Target, large ribosomal subunit protein uL14: MIQRGTYLNVTDNSGAKKVQCIGIPKKANFGAQKDVATVGDVITVTVKSALPQGTAKKGKVYWAVVVRTKKEVPRPDGSYVKADDNAVVLINKNFEPIGTRILGPVAREIRAKGFNRIVSLAPEVI

Starting nanobody, numbered sequentially along the chain: EVQLVESGGGLVQPGGSLRLSCAASGFTGFPYYESWVRQAPGKGLEWIGRIWFTGYTYYNPSLKSLVTISRDNSKNTLYLQMNSLRAEDTATYYCARLELGLFGSKEIWGQGTTVTVSS

Predicted starting complex, target first:
Amino acid sequence: MIQRGTYLNVTDNSGAKKVQCIGIPKKANFGAQKDVATVGDVITVTVKSALPQGTAKKGKVYWAVVVRTKKEVPRPDGSYVKADDNAVVLINKNFEPIGTRILGPVAREIRAKGFNRIVSLAPEVI
Amino acid sequence: EVQLVESGGGLVQPGGSLRLSCAASGFTGFPYYESWVRQAPGKGLEWIGRIWFTGYTYYNPSLKSLVTISRDNSKNTLYLQMNSLRAEDTATYYCARLELGLFGSKEIWGQGTTVTVSS
């Protein structure tokens, strides 16, 4: 379950390695909306560790899209998918990756949210 | 400051079609997505669908075959096309924008436009 305060791995080549979720923008503001994020959600994160020469800098805040979760994600065929970690790709204001490569698998659900570039750059779609 | 104004509501006969507009004024440097939401008299809000500023759309599954959301970026206007209207589609229709800042998000709502489906 991804919420404010959750640490996540960065699965791109931006230079950031670990981030912490600091904000989850509301997707719909009706009824019992929970303040949690899943695959395909955009969150804001602060970089907790990063390579010195990377594009992403430690201590800076970025938009990020969730591409893997430990929490099971239901699929239309009745199956569930989960990953061994929580992972994000850092994105800019145009929702494009700030790095040039995706370094691990991404959930296919993010394609439905318009993140086709991330899906196309990923080595594996799960 | 972004402001949203809906238009195109009115009286329509069952089986008819209607296109609602949501004109946005102002610009933001933040990413955003926009939604159509409706509220029938005496009922709660029902989400219709969402469009990302990139043009990608996502719909409430129960309404997907009846509605189409589109956007004309040159006019900064969001549209809702509704077909095969029924009395249960009588509602106030709102457009809403969620702007995604790095340190918080902002909801912006229009005033609503009323659609009445009646003989």

None of these binders has been made or tested, so all structures and binding effects are predictions.

## Mutant 1: F30G

Q: What happens when F30G removes an aromatic side chain from the binder's CDR1?

A: Predicted binding is essentially unchanged, and the starting design remains the parent sequence. Binder F30 rests against target W63, whereas glycine only grazes target W63, K93 and F95. The ring seems to bring little net benefit here.

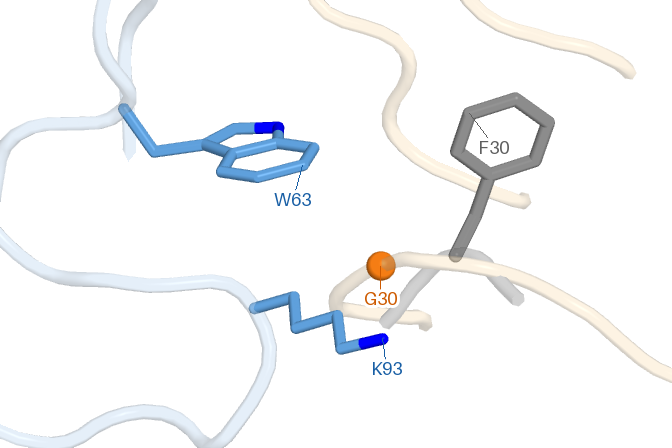
F30G beside target W63 and K93, with the old side chain in gray, the new one in orange and target residues in blue. These views use one predicted model apiece and draw its polar contacts as dashes; the discussion ignores those that don't recur across predictions.

## Mutant 2: P31Y

Q: How does P31Y, which puts a large aromatic residue at the next CDR1 position, compare?

A: It scores below the parent sequence and is dropped. Proline sits against target W63, K93 and F95, but the tyrosine mutant cannot be placed reliably. This patch may suit a compact ring, or the loop may need proline's rigidity.

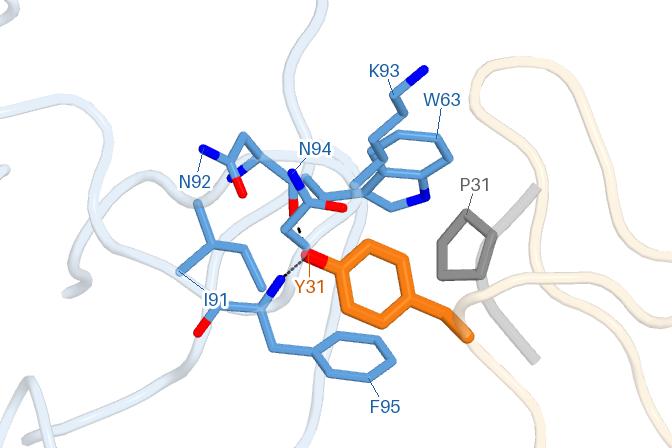
P31Y with target W63, I91, K93 and F95.

## Mutant 3: Y56D

Q: What does Y56D, a short acid replacing a ring in CDR2, do?

A: Predicted affinity decreases, so Y56 stays. Tyrosine lies against the target's helical residues A112 and K113, while aspartate leaves the binding geometry uncertain. An acid could in principle pair with the lysine, but a broad packing surface appears more useful.

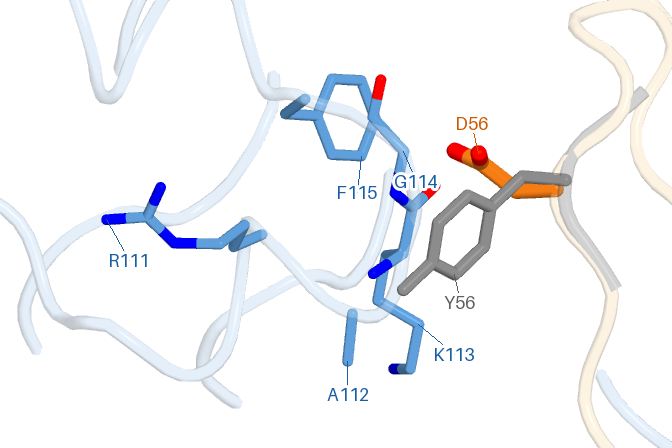
Y56D, overlaid on the parent sequence's pose, with target R111 through F115.

## Mutant 4: L98E

Q: In CDR3, L98E exchanges a hydrophobic side chain for an acidic one. How does it fare?

A: Predicted binding is improved, and L98E joins the parent sequence. Glutamate keeps leucine's contacts with target P25 and K26 and adds hydrogen bonds to the backbone of K26 and K27. Binder L100 also gains contact with target V42. The benefit probably comes from the carboxylate accepting hydrogen bonds from the target loop's amides, which leucine's side chain cannot do.

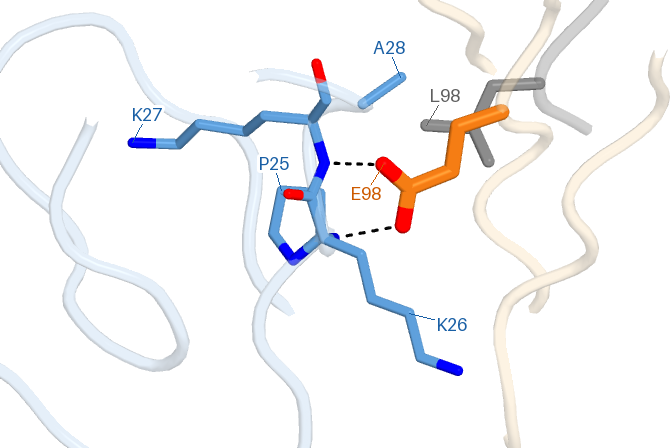
L98E with target P25, K26, K27 and A28.

## Mutant 5: L102V

Q: What follows from shortening a hydrophobic CDR3 side chain with L102V?

A: The mutant scores below the parent sequence and is set aside. Leucine lies along target strand residues V61, Y62 and W63. With valine no dependable arrangement emerges, so the cause is unclear, though its shorter reach is a plausible one.

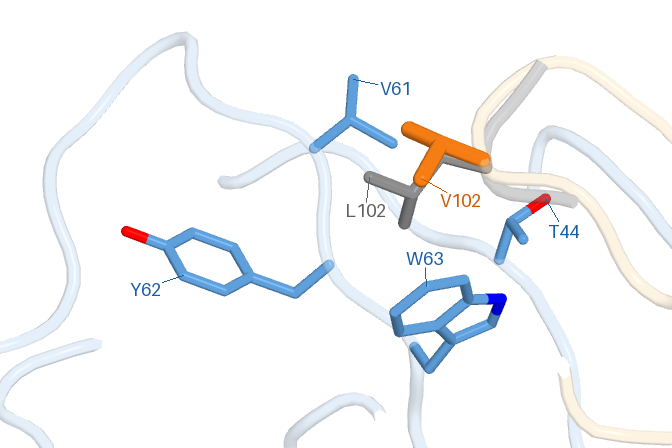
L102V with target T44, V61, Y62 and W63.

## Mutant 6: G29R

Q: G29R adds a long, positively charged side chain to CDR1. What is the effect?

A: Predicted affinity stays about level, and G29 is retained. Glycine and arginine alike only brush target K93, suggesting that this position lies at the margin of the interface.

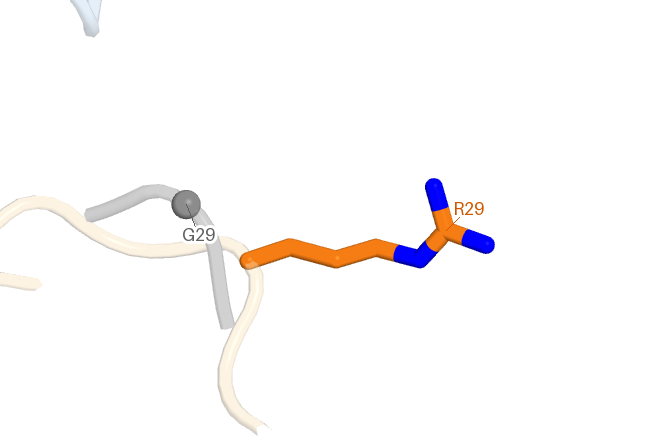
G29R, with no target residue near enough to be drawn.

## Mutant 7: F103L

Q: How does the binder respond to F103L, an aromatic-to-aliphatic change in CDR3?

A: It scores about the same as the parent sequence, which keeps F103. Phenylalanine touches target V61, while leucine finds no lasting partner, and framework W47 loses contact with target N29. Neither contact appears to contribute much.

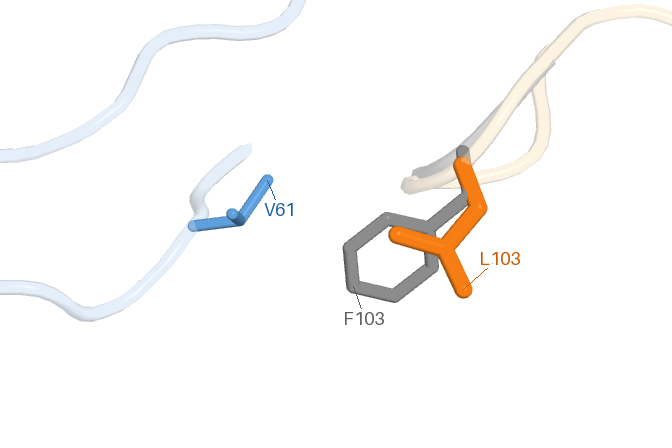
F103L beside target V61.

## Mutant 8: W52A

Q: What happens when W52A cuts a CDR2 side chain back to a methyl group?

A: Predicted binding is about unchanged, and the change is not carried forward. Tryptophan contacts target V42, K113 and F115 and hydrogen-bonds to the K113 backbone; alanine holds none of these. Binder E98 also loses its bond to the target K27 backbone, while binder R50 gains one to that of K26. This may compensate in part, but the contacts do not fully explain the tolerance.

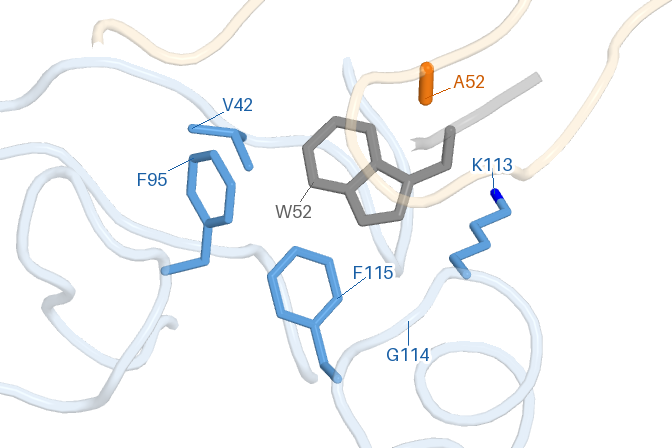
W52A with target V42, F95, K113, G114 and F115.

## Mutant 9: L102P

Q: Where does L102P, which places a proline in CDR3, rank?

A: It scores below the parent sequence, so leucine stays. In place of leucine's fit against target V61, Y62 and W63, there is no well-defined complex. Like valine, proline has less reach than leucine, and it may also distort the loop.

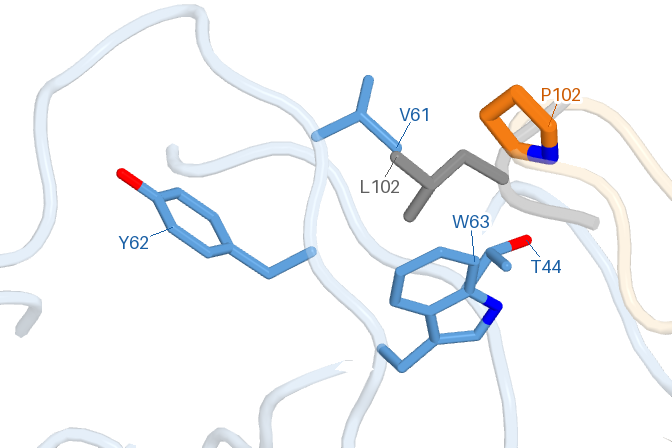
L102P with target T44, V61, Y62 and W63.

## Mutant 10: F30G

Q: What does the CDR1 change F30G do now that the parent sequence carries L98E?

A: Predicted affinity increases, and the parent sequence takes on F30G. As before, the ring's contact with target W63 gives way to glancing contacts with W63, K93 and F95. This time binder T54 gains contact with target F115, while binder W52 leaves target V42. Glycine may let the binder settle differently once E98 holds the target loop, a reminder that a change's value can depend on its background.

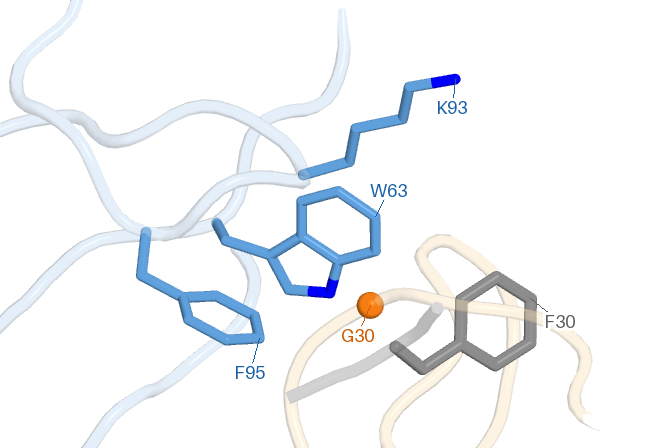
F30G with target W63, K93 and F95.

## Mutant 11: L102V

Q: With both F30G and L98E present, how does L102V in CDR3 fare?

A: Predicted binding is sharply reduced, and L102 is kept. Valine still touches target V61 and makes a backbone hydrogen bond to target T44, but it gives up Y62 and W63. Binder F103 also loses target V61. Leucine's length seems necessary to cover this hydrophobic stretch of strand.

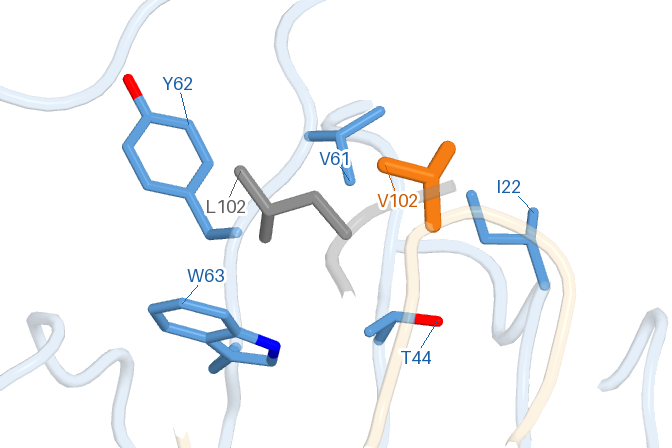
L102V with target I22, T44, V61, Y62 and W63.

## Mutant 12: L100D

Q: L100D turns another CDR3 leucine into an acid. What is the result?

A: It scores far below the parent sequence and is discarded. Leucine nestles against target P25 and V42, and its backbone hydrogen-bonds to target W63. The aspartate mutant has no trustworthy placement. Its charge would probably have to shed water against a nonpolar patch, without the backbone partners available to binder E98.

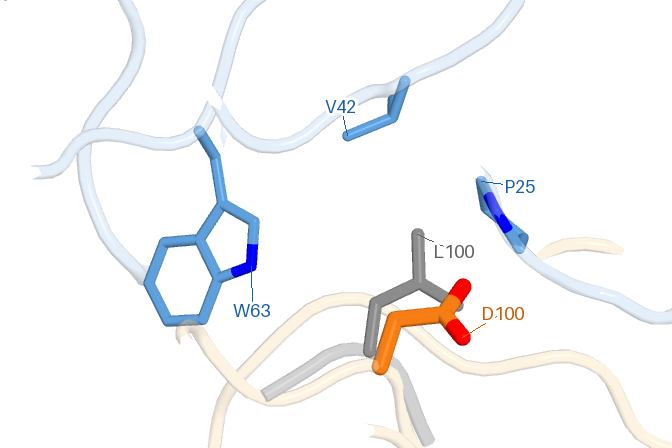
L100D with target P25, V42 and W63.

## Mutant 13: T54V

Q: What comes of T54V, which swaps a hydroxyl for a methyl in CDR2?

A: Predicted affinity decreases, so threonine remains. T54 hydrogen-bonds to the target K113 backbone and fits against G114 and F115, whereas valine only skims target F95, K113 and G114. Binder F53 loses target V42, though binder W52 and Y58 gain contacts around target K113. Since threonine and valine are similar in shape, the hydroxyl is the likely difference.

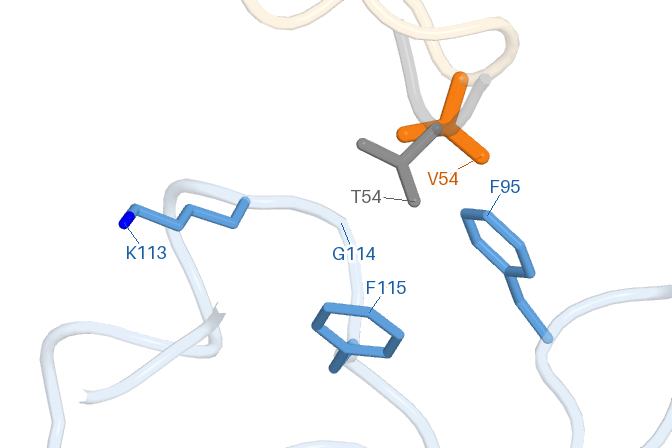
T54V with target F95, K113, G114 and F115.

## Mutant 14: Y56H

Q: How does a smaller, more polar ring perform in CDR2 with Y56H?

A: Predicted binding is reduced, and the parent sequence stands. Histidine stays against target K113 but trades tyrosine's packing on A112 for a hydrogen bond to its backbone. Binder L100 gains contact with target T44 and W63, apparently without making up the loss. Together with Y56D, this suggests that the target helix prefers tyrosine's larger surface.

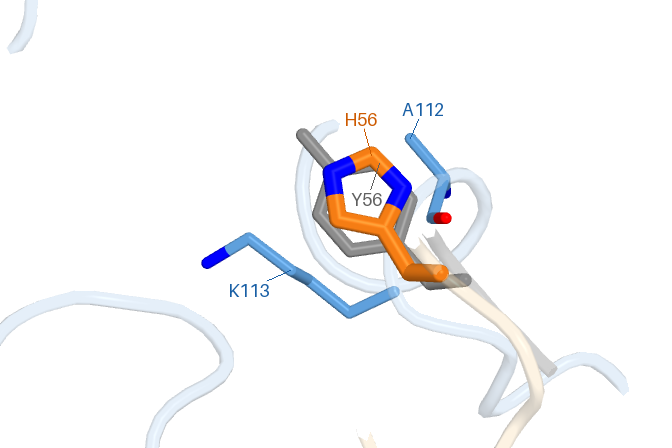
Y56H beside target A112 and K113.

## Mutant 15: T54Y

Q: T54Y offers a hydroxyl on a much larger CDR2 side chain. How does it score?

A: It falls below the parent sequence and is not kept. Tyrosine leans on target F95, K113 and G114 but lacks threonine's hydrogen bond to the K113 backbone, and binder F53 loses target V42 and F115. Both changes tried here point to a need for a hydroxyl close to the binder's main chain.

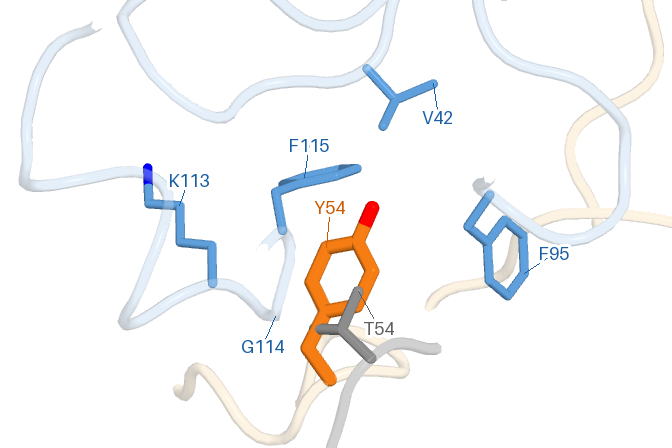
T54Y with target V42, F95, K113, G114 and F115.

## Mutant 16: Y58D

Q: What happens when Y58D replaces a CDR2 tyrosine with aspartate?

A: Predicted affinity increases greatly, and Y58D is carried forward. Tyrosine only just reaches target N29, and aspartate has no persistent target contact. Elsewhere, binder Y32 gains contact with target F95, binder Y33 meets target K27, and binder S35 hydrogen-bonds to the target A28 backbone, while binder W47 leaves target F30. The effect therefore looks indirect. Less bulk, or a negative charge near a lysine-rich surface, may help the binder seat itself, but the contacts do not settle which.

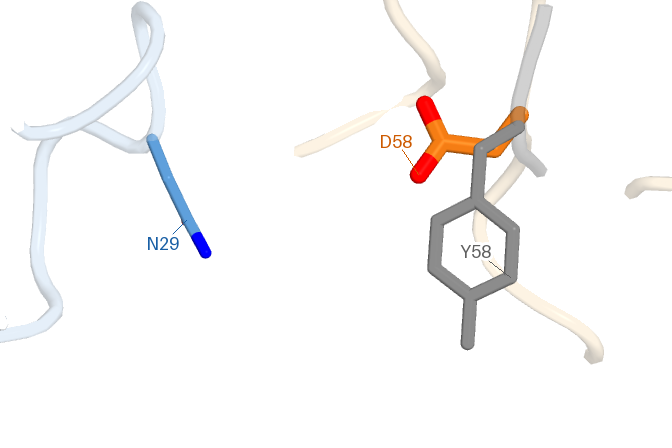
Y58D beside target N29.

## The best design and what the target favors

The best design combines F30G, Y58D and L98E. It scores far above the starting nanobody, and its interface is predicted with confidence.

Final sequence: EVQLVESGGGLVQPGGSLRLSCAASGFTGGPYYESWVRQAPGKGLEWIGRIWFTGYTDYNPSLKSLVTISRDNSKNTLYLQMNSLRAEDTATYYCAREELGLFGSKEIWGQGTTVTVSS

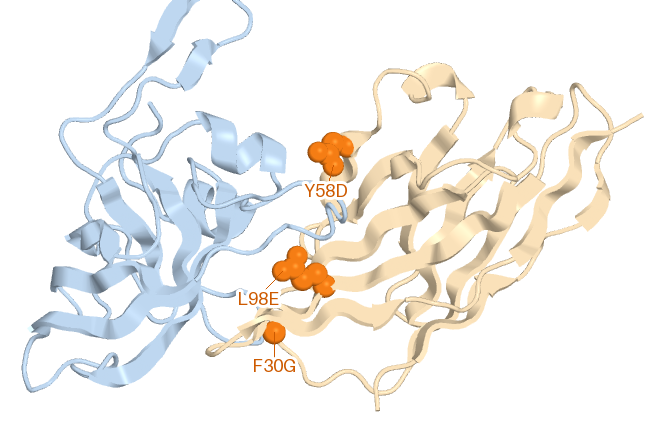
The final complex, with the target in pale blue, the binder in pale orange and side chains that differ from the start as orange spheres.

The predictions favor hydrophobic coverage of the target's strands around V42 and V61 to W63. Binder L100 and L102 supply it from CDR3, while compact P31 fits against target V42, W63 and F95. The target loop from K26 to A28 calls for hydrogen-bond partners for its backbone, notably glutamate at binder position 98, joined by S35 and R50. Around target A112 to F115, the preferred binder residues are threonine at 54, for its closely held hydroxyl, and tyrosine at 56, for its broad ring.

With E98 in place, predicted binding also benefits from glycine at binder position 30 and then aspartate at 58, although neither grips the target. Binder positions 29, 52 and 103 each tolerate the one change tried. The changes to avoid are an acid at 100, a shorter side chain at 102, a bulky ring at 31, a smaller polar residue at 56, and replacements at 54 that give up the hydrogen bond to the target's K113 backbone.